# Reading a nanobody interface on a YceI-like domain, one mutant at a time

The residue that stands out at this site is an arginine. It sits in a loop of the target, and the starting nanobody sets aromatic side chains against it. Around it are a polar strand, a small hydrophobic patch and some scattered charges, so different parts of the binder face quite different chemistry.

The target is a lipid/polyisoprenoid-binding YceI-like domain-containing protein from the Bacteroidota/Chlorobiota group. Every verdict on binding below is a prediction that rests on a modelled view of the interface, and the structures are computed too; nothing here was measured.

Target sequence: MKVKFWKTIVLLMFFSAFTFAQTTFSSNASDTRNQATFESNAPLEDIVGVSNKLNSNITLNLNDITSSPKGNVKVELGAMKTGIDLRDQHLRSANWLNTEKYPHAEFELTEISDASSKNLSDTKPVKATAKGKLSIHGVTKEISAPVELTYYKETDQTKARVAGNLLKVSAGFTIKLSDYKISIPSMVAGKVDETIKVSVNFIASDSK
Starting nanobody: EVQLVESGGGLVQAGGSLRLSCVASGITISSKNMAWYRQPPGNERDWVATIIGSTIIYADSVKGRFTVSRDNAKNTLYLQMNSLEPEDTATYYCWDPKEYIWGQGTLVTVSS

The two are predicted to dock like this:
Amino acid sequence: MKVKFWKTIVLLMFFSAFTFAQTTFSSNASDTRNQATFESNAPLEDIVGVSNKLNSNITLNLNDITSSPKGNVKVELGAMKTGIDLRDQHLRSANWLNTEKYPHAEFELTEISDASSKNLSDTKPVKATAKGKLSIHGVTKEISAPVELTYYKETDQTKARVAGNLLKVSAGFTIKLSDYKISIPSMVAGKVDETIKVSVNFIASDSK
Amino acid sequence: EVQLVESGGGLVQAGGSLRLSCVASGITISSKNMAWYRQPPGNERDWVATIIGSTIIYADSVKGRFTVSRDNAKNTLYLQMNSLEPEDTATYYCWDPKEYIWGQGTLVTVSS
Repeated sequence: MKVKFWKTIVLLMFFSAFTFAQTTFSSNASDTRNQATFESNAPLEDIVGVSNKLNSNITLNLNDITSSPKGNVKVELGAMKTGIDLRDQHLRSANWLNTEKYPHAEFELTEISDASSKNLSDTKPVKATAKGKLSIHGVTKEISAPVELTYYKETDQTKARVAGNLLKVSAGFTIKLSDYKISIPSMVAGKVDETIKVSVNFIASDSK
Repeated sequence: EVQLVESGGGLVQAGGSLRLSCVASGITISSKNMAWYRQPPGNERDWVATIIGSTIIYADSVKGRFTVSRDNAKNTLYLQMNSLEPEDTATYYCWDPKEYIWGQGTLVTVSS
């Protein structure tokens, strides 16, 4: 009994020495260079909205991005602008996004699949599918979105932009407003499309 | 290779006007998501405005004073700045969020 227990402890310690390191990249909403956009393309009107208030935390194994990826991306919906102040006020209201109650759109990453490469090599883009939970307006749905990931090792040139090693993330997908319990009032029918195109572009850094 | 070149900065008195230009090469800007940013001395870069297609969205601090336009034939983005104030003093950059690139910037100094 004692010898078997002792050998088991030693084996577990050696096993831990062979795991690959995970890297965590983050971005802060104070970096207004990052953005999320939405587009409603309806017969009577095209509407574009932008939020520059985005927080992210992405943890990846750079040698295999499909191995236990984790991440969270939050977009402040109260900061969304469409170019018309009254429309921005309406979007924040209880009839639409209700940002007082639901201040963020939030994505929680659960899986990366269909990667064009498992490893992130310096400057080489990787296309993949990101799967996770998207929460908007108090409703959470599982979604899959095409994503492009590019890793940059820190250089004097990149350090002038953002310190640290960098992860550039570009993603685009669609949502339906009804899936998130957002109804289009009859008064604006034909001016707001039920299907919304979403685009997200940010850089996250492994520097604290 | 993609390049953005800003120009048109200079010294101007408060209440004055300037027009900035950003000439793009290696990309066509006619439909792209493009932006203007500024970096005040000793501070972080601040968002000024975004243009996507024909839609233009401004930061609150510049709305009503600044106007973005683009000339597709010249592949050029413009920032018309009116009613300039000393707090508008900054280096101004045009920005491509998808390519994640800036130009070298153009300095605007507004004296009181």

Numbering runs straight along each chain, so it won't match the usual antibody schemes. The arginine is target Arg33. In the starting design, binder Trp95 and Trp102 pack against it, as does Tyr37. Binder Ile52, Thr55 and Ile57 cover target Val48 to Val50, and CDR3 reaches toward target Lys168. Each mutant below is compared with the parent sequence, meaning the best design so far.

## Gln35 and Arg33

Introducing T50N into the binder is predicted to increase its affinity for the target. Position 50 is in CDR2, facing target Gln35 on a strand. Thr50 only grazes Gln35 and Val50 of the target, while Asn50 hydrogen-bonds to Gln35. Binder Ile52 gives up its packing on target Thr37. An amide facing another amide is a plausible reason for the gain. Asn50 joins the parent sequence.

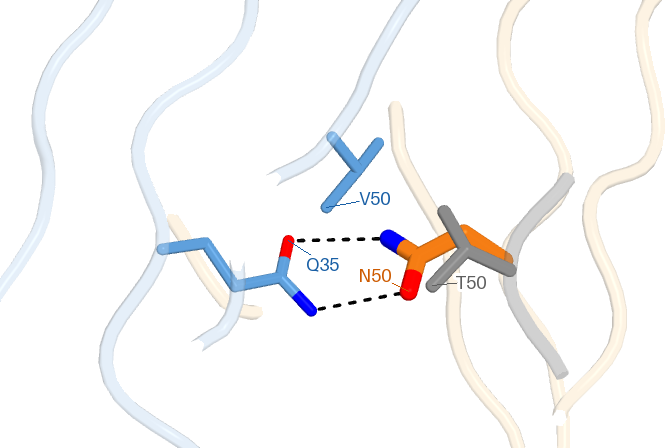
Close-up of T50N, with the old side chain in gray, the new one in orange, and target Gln35 and Val50 in blue. In every panel, a dashed line is a polar contact in that particular model; the discussion ignores those that don't recur across predictions.

The W95R variant's engagement with the target likely fades. Trp95, in CDR3, packs on target Arg33. Arg95 hydrogen-bonds to the backbone of Arg33 instead, and binder Asp46 picks up a hydrogen bond to target Thr32. Those additions don't rescue the prediction, perhaps because an aromatic surface has been traded for a positive charge next to another positive charge. The parent keeps Trp95.

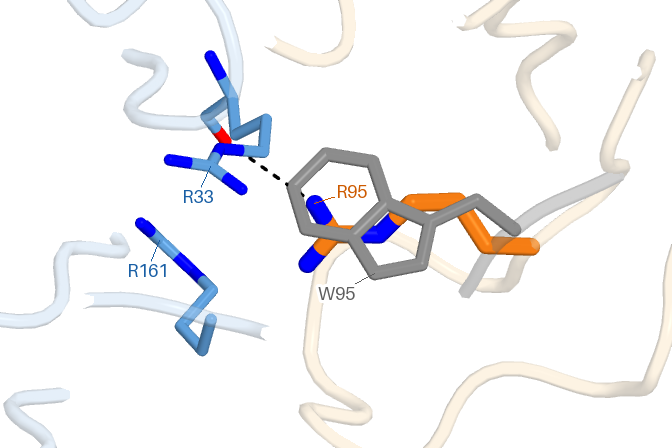
Close-up of W95R beside target Arg33 and Arg161.

## The Val48–Val50 strand and the Lys81 loop

With N50D/I57K in place, the target is predicted to be engaged far worse than by the parent sequence. Both positions are in CDR2. Asn50 hydrogen-bonds to target Gln35, and Ile57 packs on Gly49 and Val50 of the strand and on Lys81 and Thr82 of the loop. The model finds no reliable placement for the mutant, so there are no new contacts to read. Lys57 would bring a positive charge toward Lys81, which may hurt, but the pair can't be split. Neither substitution is kept.

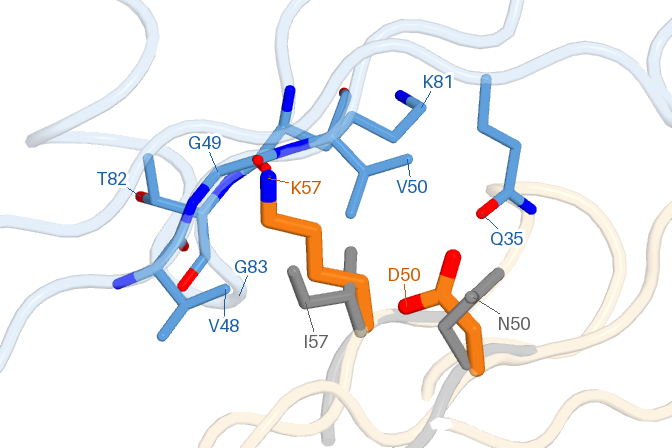
Close-up of N50D/I57K laid onto the earlier design's pose, with target Gln35, Val48, Gly49, Val50, Lys81, Thr82 and Gly83.

Per the model, binding after I57W, relative to the parent sequence, moves sharply downward. This time position 57 changes alone. The compact Ile57 sits against Gly49, Val50, Lys81 and Thr82, and with Trp57 the predicted complex is no longer dependable. The likeliest reading is size: a large ring system may not fit where isoleucine does. Ile57 stays.

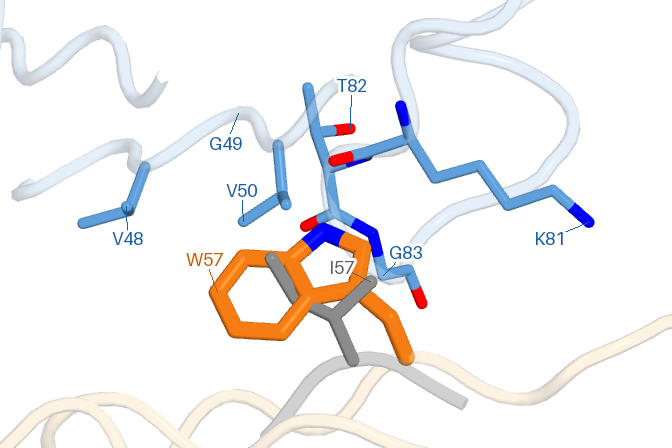
Close-up of I57W near target Val48, Gly49, Val50, Lys81, Thr82 and Gly83.

Introducing N50V/I101P into the binder is predicted to decrease its affinity for the target by a wide margin. Asn50 supplies the hydrogen bond to Gln35; Ile101, in CDR3, has no steady contact with the target. The mutant's pose can't be trusted, so its contacts explain nothing. Valine can't replace the side-chain hydrogen bond, and proline can restrict a loop's backbone, but the blame can't be divided here. The parent is unchanged.

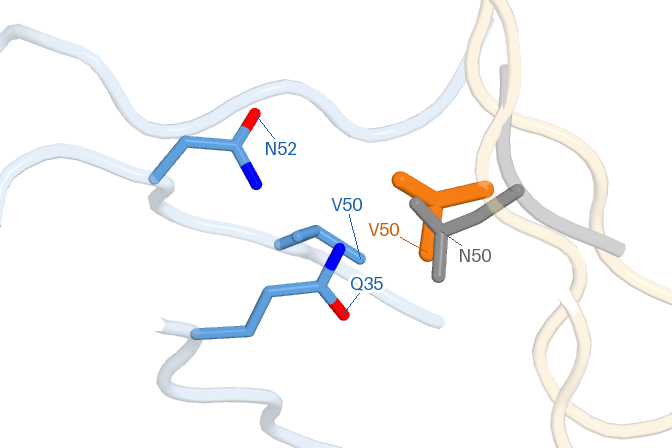
Close-up of N50V, from the N50V/I101P mutant laid onto the earlier design's pose, with target Gln35, Val50 and Asn52.

The I57V/P97G variant's engagement with the target likely fades, and by a lot. Val57 still packs on Lys81 and Thr82 but loses Gly49 and Val50. In CDR3, Pro97 grazes target Gln35 and Asn201, whereas Gly97 grazes only Asn201. Nearby, binder Tyr100 loses its packing on Lys168 and Ile203. Both new residues are smaller, so lost surface is a fair guess at the cause, though not one that can be pinned on either substitution. Both are dropped.

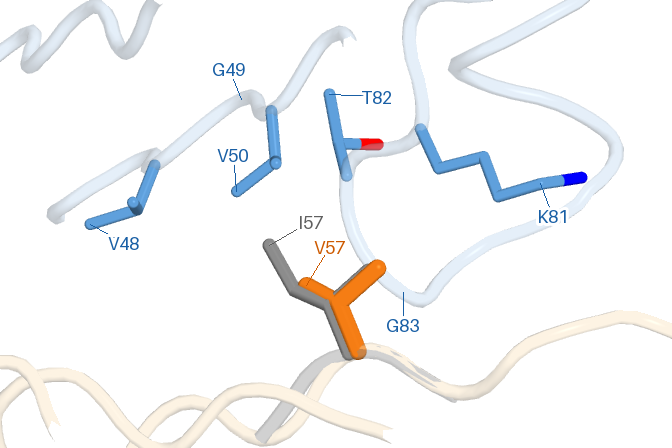
Close-up of I57V near target Val48, Gly49, Val50, Lys81, Thr82 and Gly83.

## Where CDR2 and CDR3 meet the target

With N50T/P97N in place, the target is predicted to be engaged far worse than by the parent sequence. Thr50 is the starting residue coming back, at the cost of the amide that hydrogen-bonds to Gln35. Pro97 had only light contact with Gln35 and Asn201. No trustworthy arrangement comes out of the model for this mutant. The starting design tolerated Thr50, so the reversal alone may not account for so large a drop; Asn97, or the combination, may add to it. Asn50 and Pro97 remain.

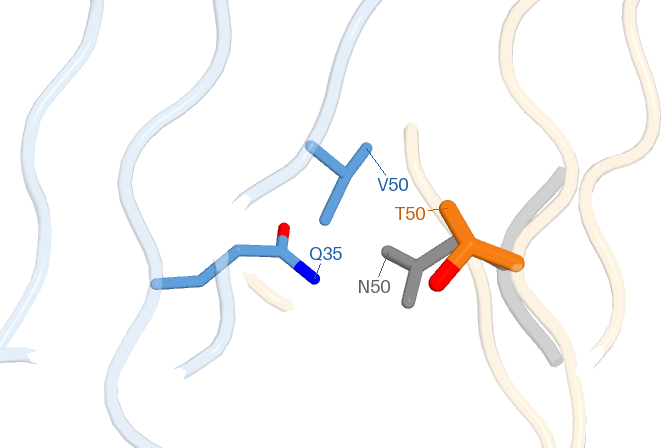
Close-up of N50T beside target Gln35 and Val50.

Per the model, binding after T55N/E99G, relative to the parent sequence, moves downward. Asn55, in CDR2, still packs on target Val48 as Thr55 did. In CDR3, Glu99 made only slight contact with Lys168, while Gly99 forms a backbone hydrogen bond to it; Lys98 loses its own backbone bond to the same residue. Binder Glu44 even gains a salt bridge with Arg33, and Asp46 a hydrogen bond to Thr32. These contacts don't explain the decline. The parent carries on as before.

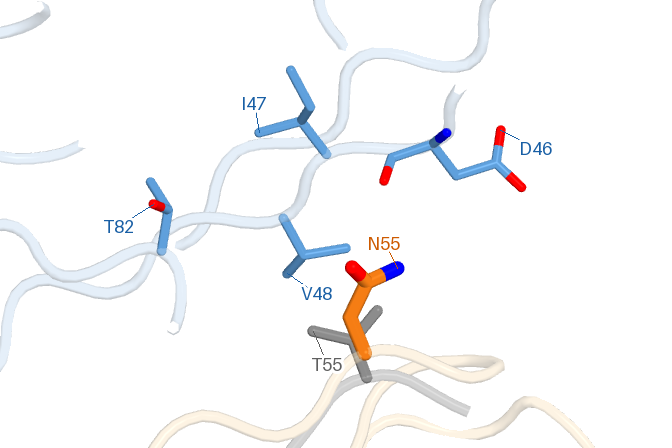
Close-up of T55N near target Asp46, Ile47, Val48 and Thr82.

## Lys168, Asn201 and the middle strand

Introducing P97L/K98Q into the binder is predicted to leave its affinity for the target about unchanged. Leu97 packs on Gln35, which Pro97 only skimmed. Gln98 keeps the backbone hydrogen bond to Lys168 that Lys98 made and adds one to Asn201. Binder Tyr37 also gains a hydrogen bond to Gln35, but Tyr100 stops packing on Lys168. Gains and losses may roughly cancel. With no predicted advantage, the pair isn't carried forward.

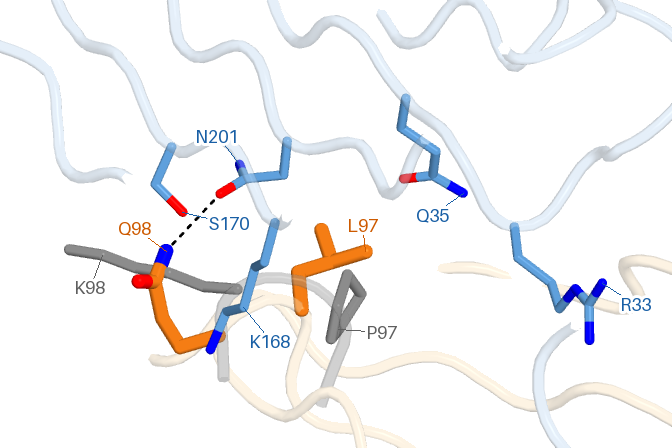
Close-up of P97L/K98Q with target Arg33, Gln35, Lys168, Ser170 and Asn201.

The N33D variant's engagement with the target likely fades dramatically. Asn33, in CDR1, lies lightly against target Gln35 and Thr37; Asp33 has no steady contact. Tyr37 gains a hydrogen bond to Gln35 and Asp46 one to Thr32, while Lys98 loses its backbone bond to Lys168. The change in shape is tiny, so the new negative charge among neutral polar neighbors is the natural suspect. Asn33 stays.

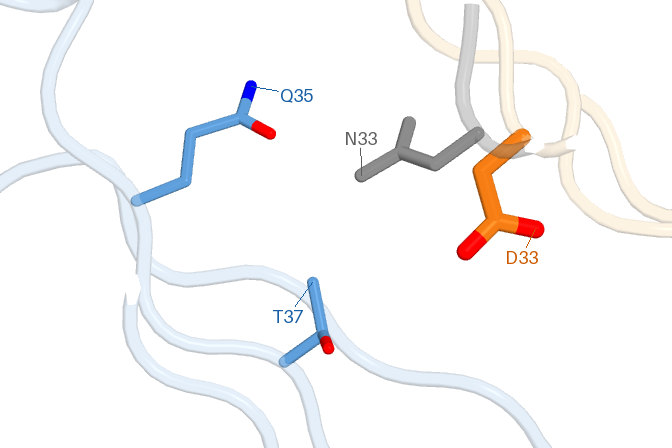
Close-up of N33D beside target Gln35 and Thr37.

With K98W/Y100G in place, the target is predicted to be engaged far worse than by the parent sequence. Trp98 finds new packing on Gly172, Phe173 and Lys197, but Gly100 merely skims Lys168, Ser170 and Asn201, where Tyr100 had packed on Lys168 and Ile203. The whole binder shifts. Asn33 now reaches Glu39 and Trp95 packs on Gln35, yet Thr55 leaves Val48 and Lys63 loses its salt bridge with Asp85. The new aromatic contact probably doesn't repay what the shift gives up. Lys98 and Tyr100 are retained.

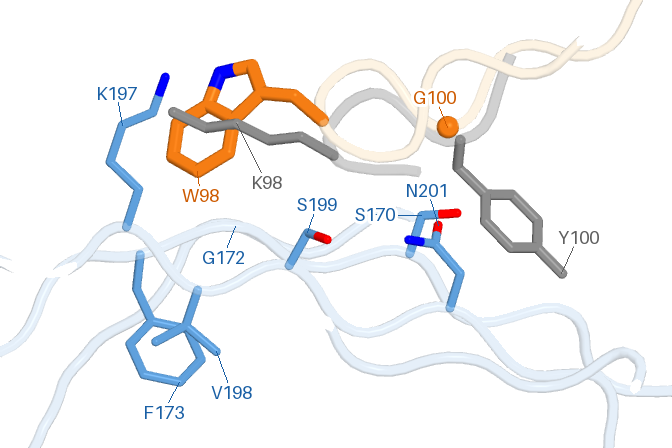
Close-up of K98W/Y100G, with the old binder laid onto the new pose and target Ser170, Gly172, Phe173, Lys197, Val198, Ser199 and Asn201 drawn.

Per the model, binding after G53K/Y100D, relative to the parent sequence, moves upward. Gly53, in CDR2, had no steady contact; Lys53 forms a salt bridge with target Glu39. In CDR3, Tyr100 packed on Lys168 and Ile203; Asp100 keeps to Lys168 and adds a salt bridge with it. Glu44 also pairs with Arg33, while Lys98 loses its backbone bond to Lys168. Matching opposite charges at both sites is a reasonable explanation, though the two can't be ranked. Lys53 and Asp100 enter the parent sequence.

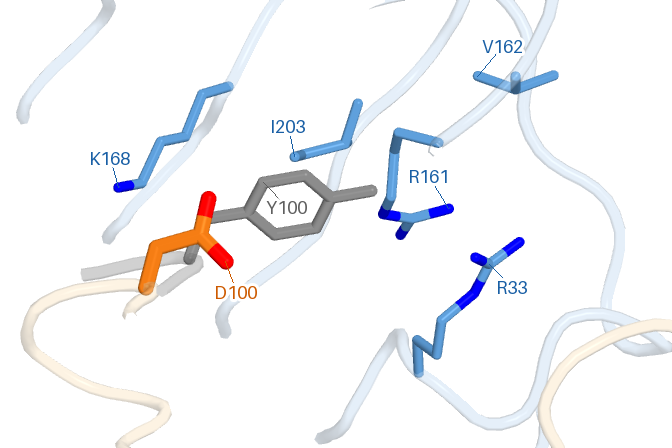
Close-up of Y100D near target Arg33, Arg161, Val162, Lys168 and Ile203.

## Back to Gln35 and Thr37

Introducing N33V/I52H into the binder is predicted to decrease its affinity for the target severely. Val33 loses the light touch that Asn33 had on Thr37. His52, in CDR2, still packs on Val48 as Ile52 did. Both swaps mismatch polarity, with a greasy residue near polar ones and a polar ring on a valine, but the contacts alone don't account for so large a fall. Asn33 and Ile52 stay.

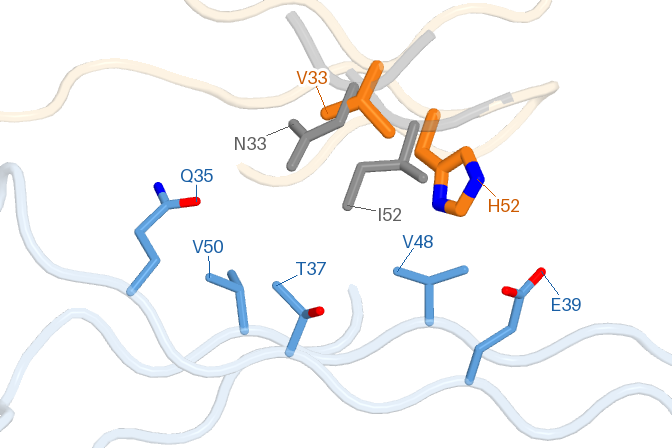
Close-up of N33V/I52H with target Gln35, Thr37, Glu39, Val48 and Val50.

The N50V variant's engagement with the target likely fades. Here the substitution stands alone, in the newer parent, and the pose is readable. Val50 only brushes Gln35 and Asn52 of the target where Asn50 hydrogen-bonded to Gln35. Ile52 gains packing on Thr37 and Trp95 on Arg33, but Tyr37 loses its hydrogen bond to Gln35, Ile57 its packing on Gly49, and Asp100 its packing on Lys168. Valine's inability to hydrogen-bond through its side chain fits the result. Asn50 remains.

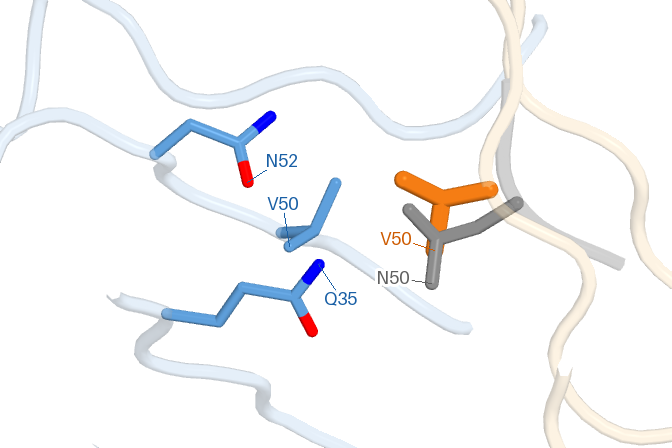
Close-up of N50V beside target Gln35, Val50 and Asn52.

With Y58G/P97F in place, the target is predicted to be engaged better than by the parent sequence. Gly58, in CDR2, grazes Lys81 much as Tyr58 did. Pro97 had no steady contact, whereas Phe97 packs on Gln35, Thr37, Ser199, Val200 and Asn201, and its backbone hydrogen-bonds to Asn201. Trp95 now packs on Gln35 and Trp47 on Val50; Asn33 gains a hydrogen bond to Gln35 as Tyr37 loses one. The broad aromatic surface of Phe97 is the likelier source of the gain, but no mutant tests it alone. Both substitutions are adopted.

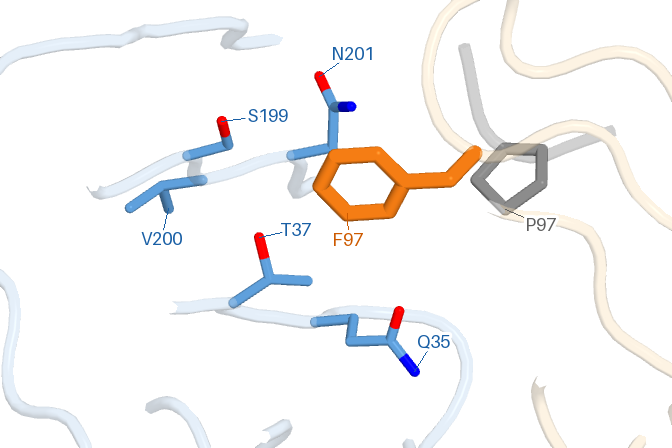
Close-up of P97F with target Gln35, Thr37, Ser199, Val200 and Asn201.

That mutant is the overall best, carrying T50N, G53K, Y58G, P97F and Y100D. It is predicted to bind far better than the starting design.

Final nanobody: EVQLVESGGGLVQAGGSLRLSCVASGITISSKNMAWYRQPPGNERDWVANIIKSTIIGADSVKGRFTVSRDNAKNTLYLQMNSLEPEDTATYYCWDFKEDIWGQGTLVTVSS

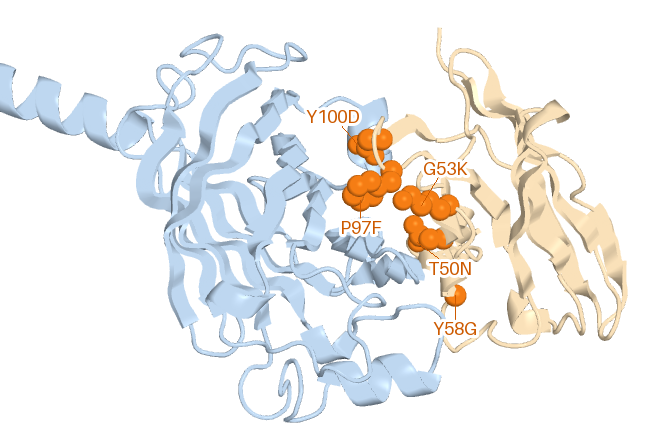
The whole final complex, with the target in pale blue, the binder in pale orange, and side chains that differ from the start as orange spheres.

## What this target wants from a binder

At Gln35, the predictions favor neutral amides. Asn50 does better than threonine or valine, each compared directly, and aspartate appears only in a failed pair. Asn33 is similarly sensitive: aspartate alone is predicted to be very costly, and valine fares badly alongside I52H.

Over Val48 to Val50 and the Lys81 loop, keep Ile57. Tryptophan alone is strongly disfavored; lysine and valine also do poorly, but only in pairs. Ile52 and Thr55 cover Val48, though neither was tested alone.

Against Arg33, keep an aromatic at 95, since arginine there is predicted to weaken binding. Position 97 seems to suit a broad aromatic reaching Thr37 and Val200: phenylalanine arrives in a favorable pair, leucine in a neutral one, and glycine and asparagine in poor ones.

For the charges, put opposites together: Lys53 with Glu39 and Asp100 with Lys168, remembering that these were tested only as a pair. Asp60 with Lys81 and Lys63 with Asp85 are worth preserving, though no mutant changes them. Above all, avoid a negative charge at 33, and avoid bulk at 57.